# Changing an antibody Fv against a DUF934 protein

An aspartate on a loop just ahead of a helix marked this site, its negative charge set among largely nonpolar neighbours. The target was a DUF934 domain-containing protein from Paracoccaceae, and the binder was an antibody Fv with a heavy chain (HC) and a light chain (LC). Every structure and binding outcome here was predicted, and none was measured.

Target sequence: MPTLRDINGILEDAWTRLDEGADAPAGPAIYPFPGDVAGNDPALIGIHVSNDVDPEAVVPMFERVSLISVAFPAFTDGRGFSIARRLRALGYTGRLRAAGPVIADQFRYLLECGFDEVEVPDALAARQPQEQWARAADEVTLSYQRGYAGRSNILEARRAARDV

Starting design: VH: QVQLVQSGAEVKKPGSSVKVSCKAFGGFIRNLYISWVRQAPGQGLEWMGRILPISGYTNYAQKFQGRVTLIADKSTNTAYMELSSLRSEDTAVYYCAGTRVNEYGLGLSIWGQGTMVTVSS VL: DIQMTQSPSSLSASVGDRVTITCRASQGIGKLLAWYQQKPEKAPKSLIYAASNLQSGVPSRFSGSGSGTDFTLTISSLQPEDFATYYCQQGWDLPKTFGGGTKVEIK

The two are predicted to dock like this:
């Protein structure tokens, strides 16, 4: 099972990734893009886009989904970073996930590009202890405190926890 | 656990508007999807709409499209429901109800106490 | 809109009875069905989510089953505190429609 994490640590992943044509589960599902999605509730609908998707082609889905997952086939493949920046610039405000063999050293840059969370294969996650991810997250918090507008949901969580 | 606390009862005249607040305690509304459900006296539950506070996106039941506005203010941790052009048949208890975005039970697991809105001339 | 048909609309039963309430969807909804209990002058409480999962703190005498279009809430041994109205709700499509309710009276 892949490990899901955000700026605050490891998350339980309620999303089920679907192969083409699979039946929707009792719960939120990530559908391959392009393709049909079941139902009309954004809270239950996510999509997985390739690292060569045209970001403008995804725009019609922005109000149909609450999660976009972007493929990272290898940690050396940087196209996913550009896709994330473009989706945010086009107005996507939902959750954005990087999925694939990214490494902890990239976590700061992933968050700066607009990703909220990362999904990493278990073999790679086991080689990168939580401390490495936590250090990378702390660096992002300092960078974003300079008013990086449009990504306040992660930074608001950090700021709100500090203010309490 | 997260608790939703609503504003107090209101008495309104036909044609006016009402704005009901729903404040979260013990958690943040950005981690919830907030639905609004009403119940007329002696009647069942009626889903009105939902807001996704993180994005601000709203979904309304067709019956209320054009009269209801849902708002989330993350800075005050409060959701609002505004219903305009009130009629006597809008007399009901209005509930806000939440679903956690990351812990999918997919039902409305967190309920406010309800706000009675009475519309009379 | 997905129509949710609940039956019966009301029933009376004795303490200790097994009570069964049904809910039928006008189209397939997988297992995206929730059950709520509402006592007079109180907000609803979640009992069951995803057709069969018991919400935390709900007594084990409550159970849910079904998938697709046909769903059942069962109370295995009715207790006096189970006097309430029960609602189902589909979670598949917007709007998130409720069933009409089943009023359970204890005798």

Numbering ran sequentially along each chain, without an antibody numbering scheme. In the starting model, that aspartate, target D41, formed salt bridges with HC R50 and LC K96. Each round was compared with the baseline, the best design up to that point.

## Round 1: LC L94A

L to A at LC position 94, in CDR-L3, rendered the binder far less potent in prediction. The leucine had packed against target N40 and D41, with its backbone hydrogen-bonded to N40. The variant could not be placed confidently, perhaps because alanine was too small to cover this loop. The change was dropped.

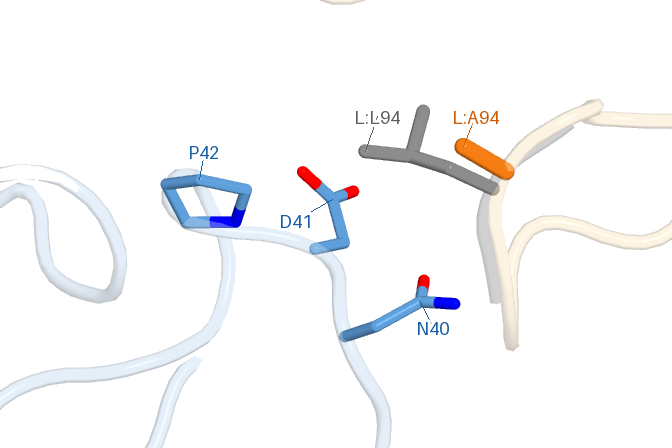
LC L94A laid onto the earlier pose near target N40, D41 and P42, with the old side chain gray, the new one orange and target residues blue. In every panel, a dashed line is a polar contact in that particular model; a bond that most other predictions lack is treated as absent in the text.

## Round 2: LC L94H

Under L to H at LC position 94, the predicted interface became much weaker. Again no reliable pose emerged. Histidine offered bulk, but its flat, polar ring was probably a poor substitute for leucine against target N40 and D41. Leucine stayed.

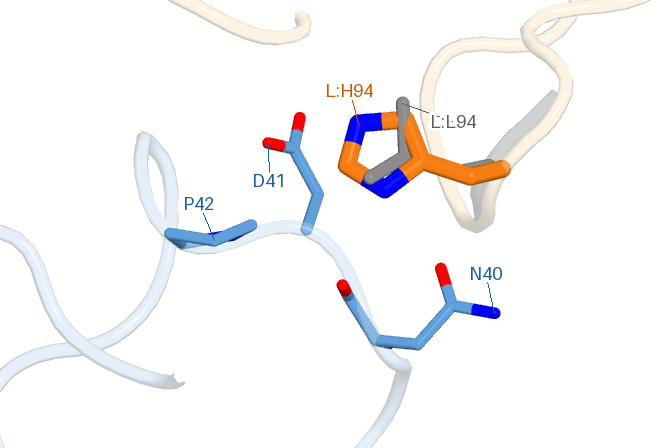
LC L94H laid onto the earlier pose beside target N40, D41 and P42.

## Round 3: HC L52F, HC Y104M and LC L32E

With L to F at HC position 52, Y to M at HC position 104 and L to E at LC position 32, binding was expected to be far poorer. HC L52 in CDR-H2 had grazed target P42 and S66, HC Y104 in CDR-H3 had rested on A14, and LC L32 in CDR-L1 had packed against A26 and L44. The variant's placement was uncertain. A charge against that nonpolar pair may have been costly, but no single change could be blamed. All were discarded.

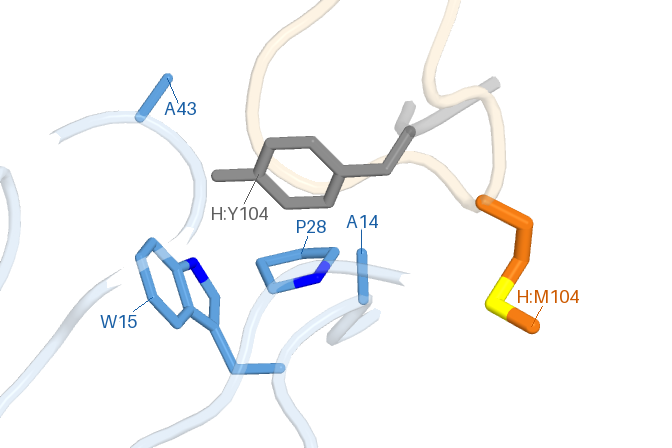
HC Y104M with target A14, W15, P28 and A43.

## Round 4: HC Y57L

With Y to L at HC position 57, in CDR-H2, predicted binding went up. Tyrosine had packed against target F62 and E63, whereas leucine kept E63 and exchanged F62 for P42. A compact aliphatic group may have fitted better against the proline ring. This became the baseline.

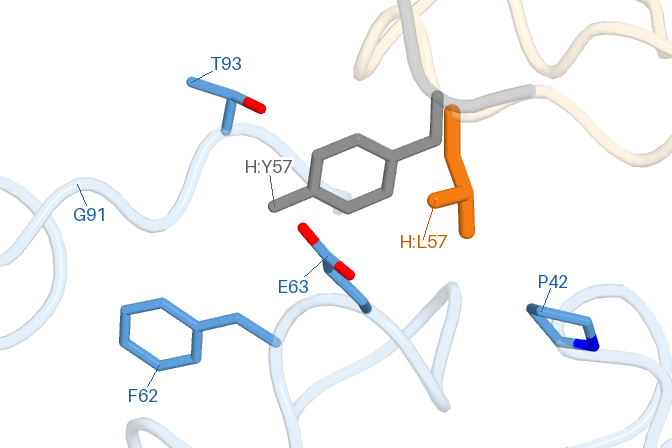
HC Y57L among target P42, F62, E63 and T93.

## Round 5: HC V101I

Once V to I at HC position 101 went ahead, the baseline was outperformed as a predicted binder. In CDR-H3, valine had brushed target W15 and R95, while isoleucine brushed only R95. These faint contacts did not explain the gain. The change was carried forward.

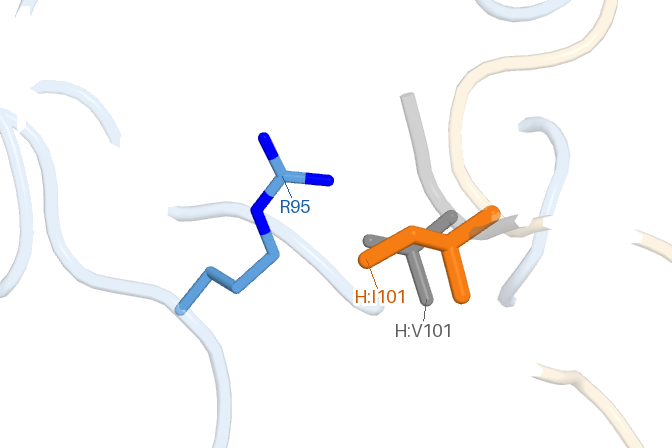
HC V101I next to target R95.

## Round 6: HC S55N, LC L94S and LC K96Y

Together, S to N at HC position 55, L to S at LC position 94 and K to Y at LC position 96 rendered the binder much less potent in prediction. The Fv adopted a different pose. HC position 55, in CDR-H2, lost its backbone hydrogen bond and packing with target T93, and LC position 94 lost its hold on N40 and D41. Nearby in CDR-L3, tyrosine hydrogen-bonded to D41 but could not reproduce lysine's salt bridge. The effects were inseparable, and the set was dropped.

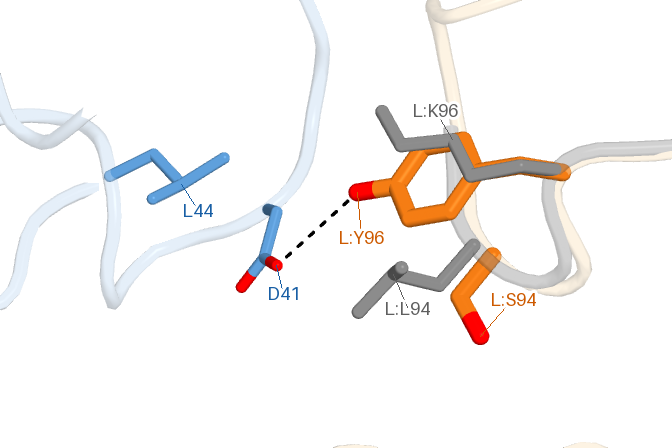
LC K96Y and L94S near target D41 and L44, with the old binder laid onto the new pose.

## Round 7: HC Y104D

Under Y to D at HC position 104, the modelled interface became far weaker. In this baseline, tyrosine packed against target A26 and hydrogen-bonded to its backbone. Aspartate only skimmed A26, and packing was also lost between HC I54 and target R95, HC L106 and A43, and LC L32 and L44. A short, charged side chain seemed ill suited to this nonpolar patch. Tyrosine was retained.

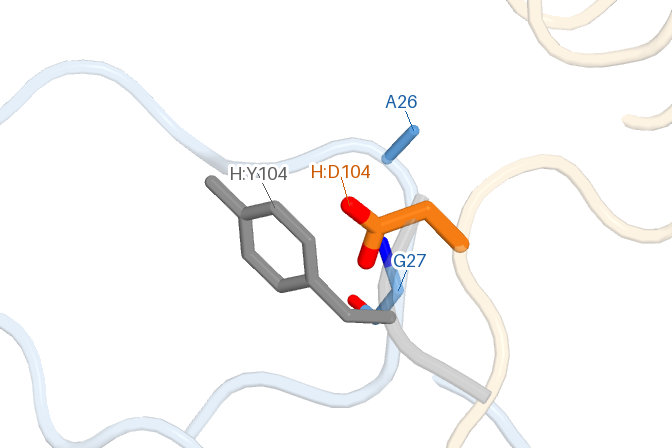
HC Y104D beside target A26 and G27.

## Round 8: HC R50M

When R to M was made at HC position 50, in CDR-H2, binding was expected to be much poorer. The salt bridge to target D41 vanished, and neutral methionine found no lasting contact. The pose shifted, bringing HC Y104 onto D41 and A43 while HC I54 left R95 and HC S55 left T93. The charge pair had apparently helped position the whole Fv, and arginine stayed.

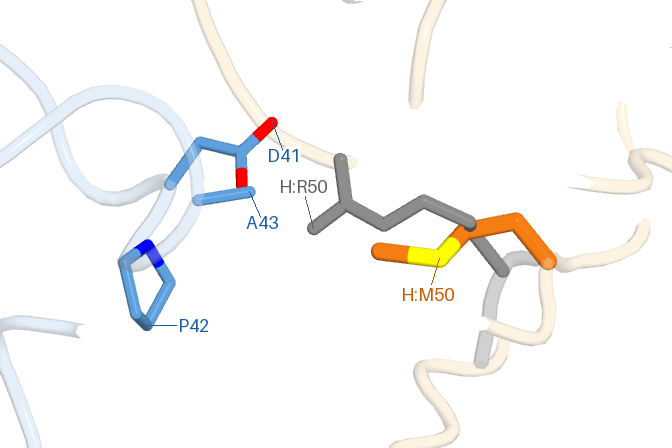
HC R50M near target D41, P42 and A43.

## Round 9: LC G30N

With G to N at LC position 30, in CDR-L1, computed binding went up. Glycine had made no stable contact. Asparagine hydrogen-bonded to the backbone of target A24 and packed against A26, so a small polar side chain plausibly bridged a gap to this loop. It joined the baseline.

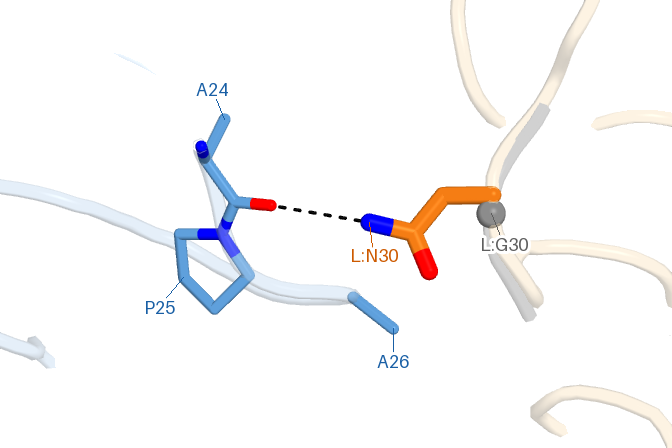
LC G30N alongside target A24, P25 and A26.

## Round 10: HC E103Y

After E to Y at HC position 103, the baseline was roughly matched as a predicted binder. Glutamate in CDR-H3 had just reached target A14, and tyrosine touched E12 and A14 only lightly. The position seemed too peripheral for either charge or bulk to matter much. The baseline stood.

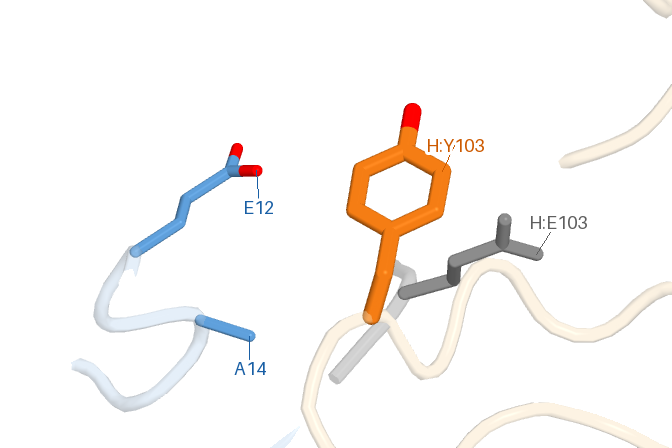
HC E103Y near target E12 and A14.

## Round 11: HC S55G

S to G at HC position 55 rendered the binder neither more nor less potent in prediction. Serine's packing on target T93 disappeared, but glycine still hydrogen-bonded to T93 through the backbone. The main chain therefore appeared to supply the useful contact. Serine was kept.

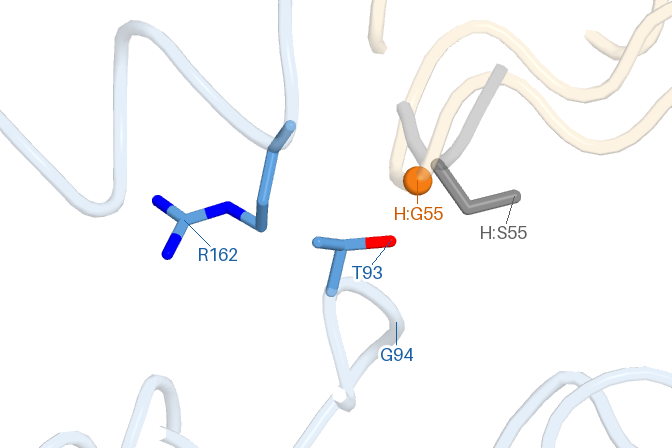
HC S55G beside target T93, G94 and R162.

## Round 12: HC N31Y, HC Y104L and LC D93Q

Under N to Y at HC position 31, Y to L at HC position 104 and D to Q at LC position 93, the predicted interface became stronger. In CDR-H1, where asparagine had no persistent contact, tyrosine hydrogen-bonded to target D6 and N8 and packed against D6. Leucine at HC 104 lightly touched A14, A26 and G27, as tyrosine had in this baseline, and added P28. In CDR-L3, glutamine gave up aspartate's packing and hydrogen bond with N40, merely grazing it.

Elsewhere, HC L52 gained packing on target S66, HC N102 packed against E12 and bonded to its backbone, and LC N30 lost its bond to A24. The new tyrosine's reach was a plausible contributor, but no change was isolated. All were carried forward.

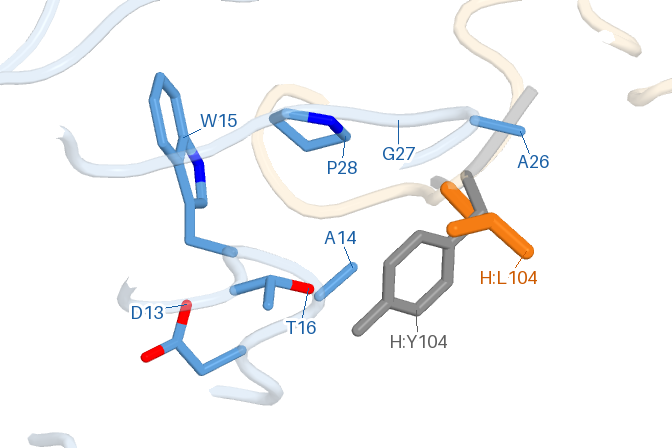
HC Y104L among target A14, A26, G27 and P28.

## Round 13: HC Y33R

When Y to R was made at HC position 33, in CDR-H1, binding was expected to be poorer. Arginine kept tyrosine's packing on target A43 and added a hydrogen bond to its backbone. HC F28 gained packing on A161 and LC Q93 on N40, while HC L52 lost S66. The extra contacts may not have repaid the cost of burying a charge. Tyrosine stayed.

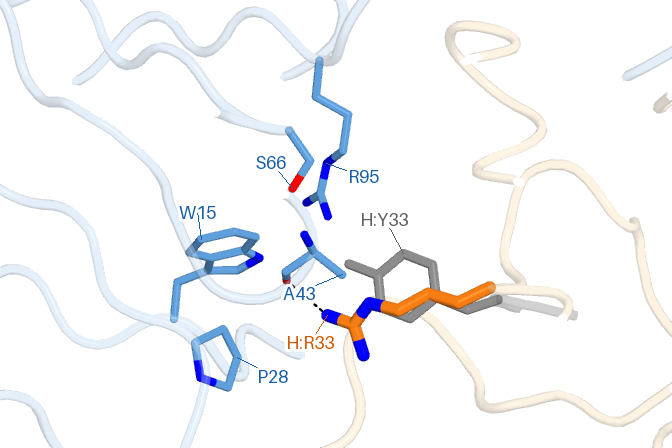
HC Y33R near target W15, A43, S66 and R95.

## Round 14: LC L94F

With L to F at LC position 94, modelled binding went down. Phenylalanine packed against target N40 and D41 and reached P42, but the backbone hydrogen bond to N40 disappeared, as did HC L52's packing on S66. The decline was milder than with alanine or histidine, suggesting that nonpolar bulk helped but leucine's shape fitted better. The change was dropped.

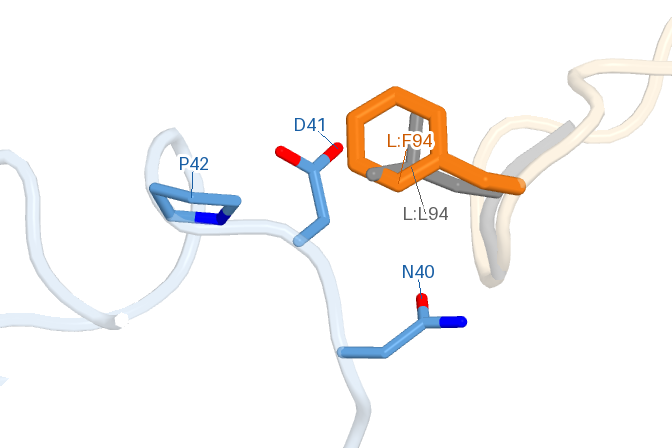
LC L94F against target N40, D41 and P42.

## Round 15: HC L104F

Following L to F at HC position 104, the baseline was about equalled as a predicted binder. Leucine's light touches on target A14, A26, G27 and P28 gave way to firmer packing on A26. Considering the aspartate result too, this position seemed to accept uncharged bulk of varied shape. Leucine remained.

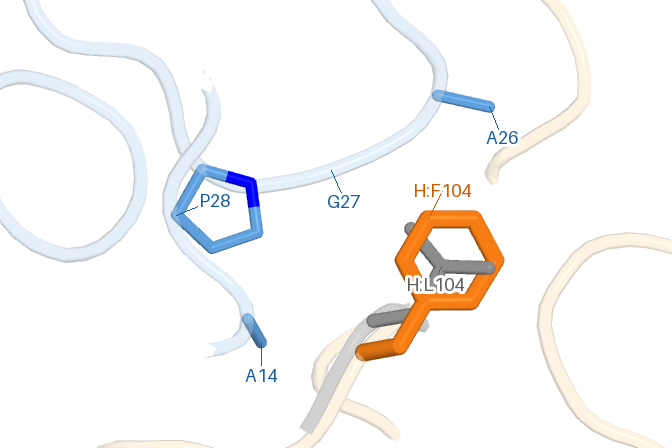
HC L104F with target A14, A26, G27 and P28.

## Round 16: HC L106V

L to V at HC position 106, in CDR-H3, left the binder's predicted potency about the same. Leucine had packed against target A43 and L44, whereas the shorter valine held no regular contact. The contacts did not explain why this loss was tolerated. The baseline was unchanged.

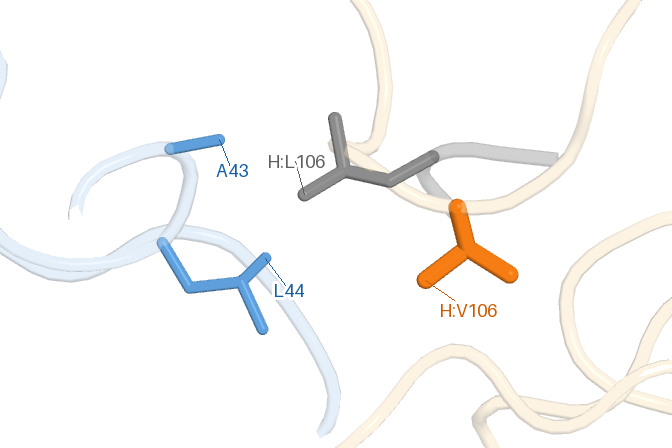
HC L106V near target A43 and L44.

## Round 17: LC L94R

Under L to R at LC position 94, the computed interface became far weaker. No trustworthy pose replaced leucine's fit against target N40 and D41. Although D41 was acidic, it already had HC R50 and LC K96 as partners, and another long cation may have crowded them. The change was discarded.

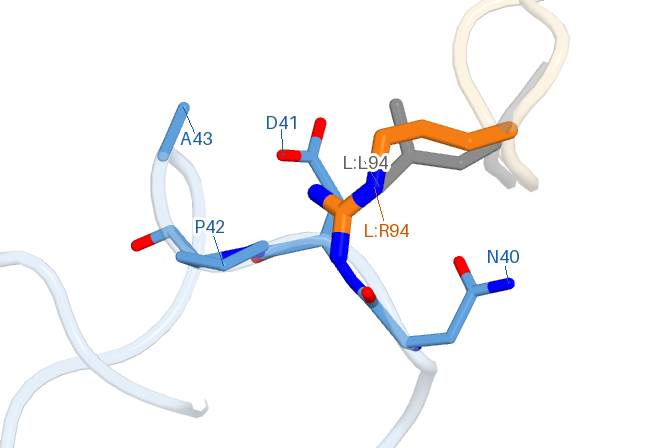
LC L94R laid onto the earlier pose near target N40, D41, P42 and A43.

## What the target wanted from a binder

The best design came from round 12 and carried HC N31Y, Y57L, V101I and Y104L with LC G30N and D93Q. It was predicted to bind far better than the start, with a confidently modelled interface.

Final design: VH: QVQLVQSGAEVKKPGSSVKVSCKAFGGFIRYLYISWVRQAPGQGLEWMGRILPISGLTNYAQKFQGRVTLIADKSTNTAYMELSSLRSEDTAVYYCAGTRINELGLGLSIWGQGTMVTVSS VL: DIQMTQSPSSLSASVGDRVTITCRASQGINKLLAWYQQKPEKAPKSLIYAASNLQSGVPSRFSGSGSGTDFTLTISSLQPEDFATYYCQQGWQLPKTFGGGTKVEIK

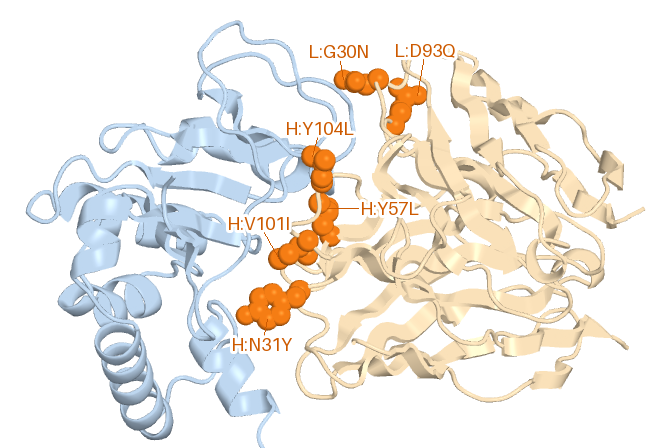
The whole final complex, with the target pale blue, the binder pale orange and side chains that differ from the start as orange spheres.

The predictions favored a firm hold on target N40 and D41: positive charges at HC 50 and LC 96, the latter never varied alone, and leucine at LC 94. Around this centre they favored nonpolar packing, with HC L57 on target P42 and E63, HC Y33 on A43, LC L32 on A26 and L44, and HC I101 on R95 in the final model.

At the edges, the favored design had a small polar side chain at LC 30, leucine or phenylalanine at HC 104, and a backbone hydrogen bond from HC 55 to target T93. HC Y31 bonded to target D6 and N8, and HC N102 to E12, A14 and R95, though neither was tested separately. HC 103 and 106 tolerated the substitutions tried.

The predictions argued against removing the charge at HC 50, introducing aspartate at HC 104 or arginine at HC 33, and replacing LC L94 with a smaller, aromatic or charged side chain.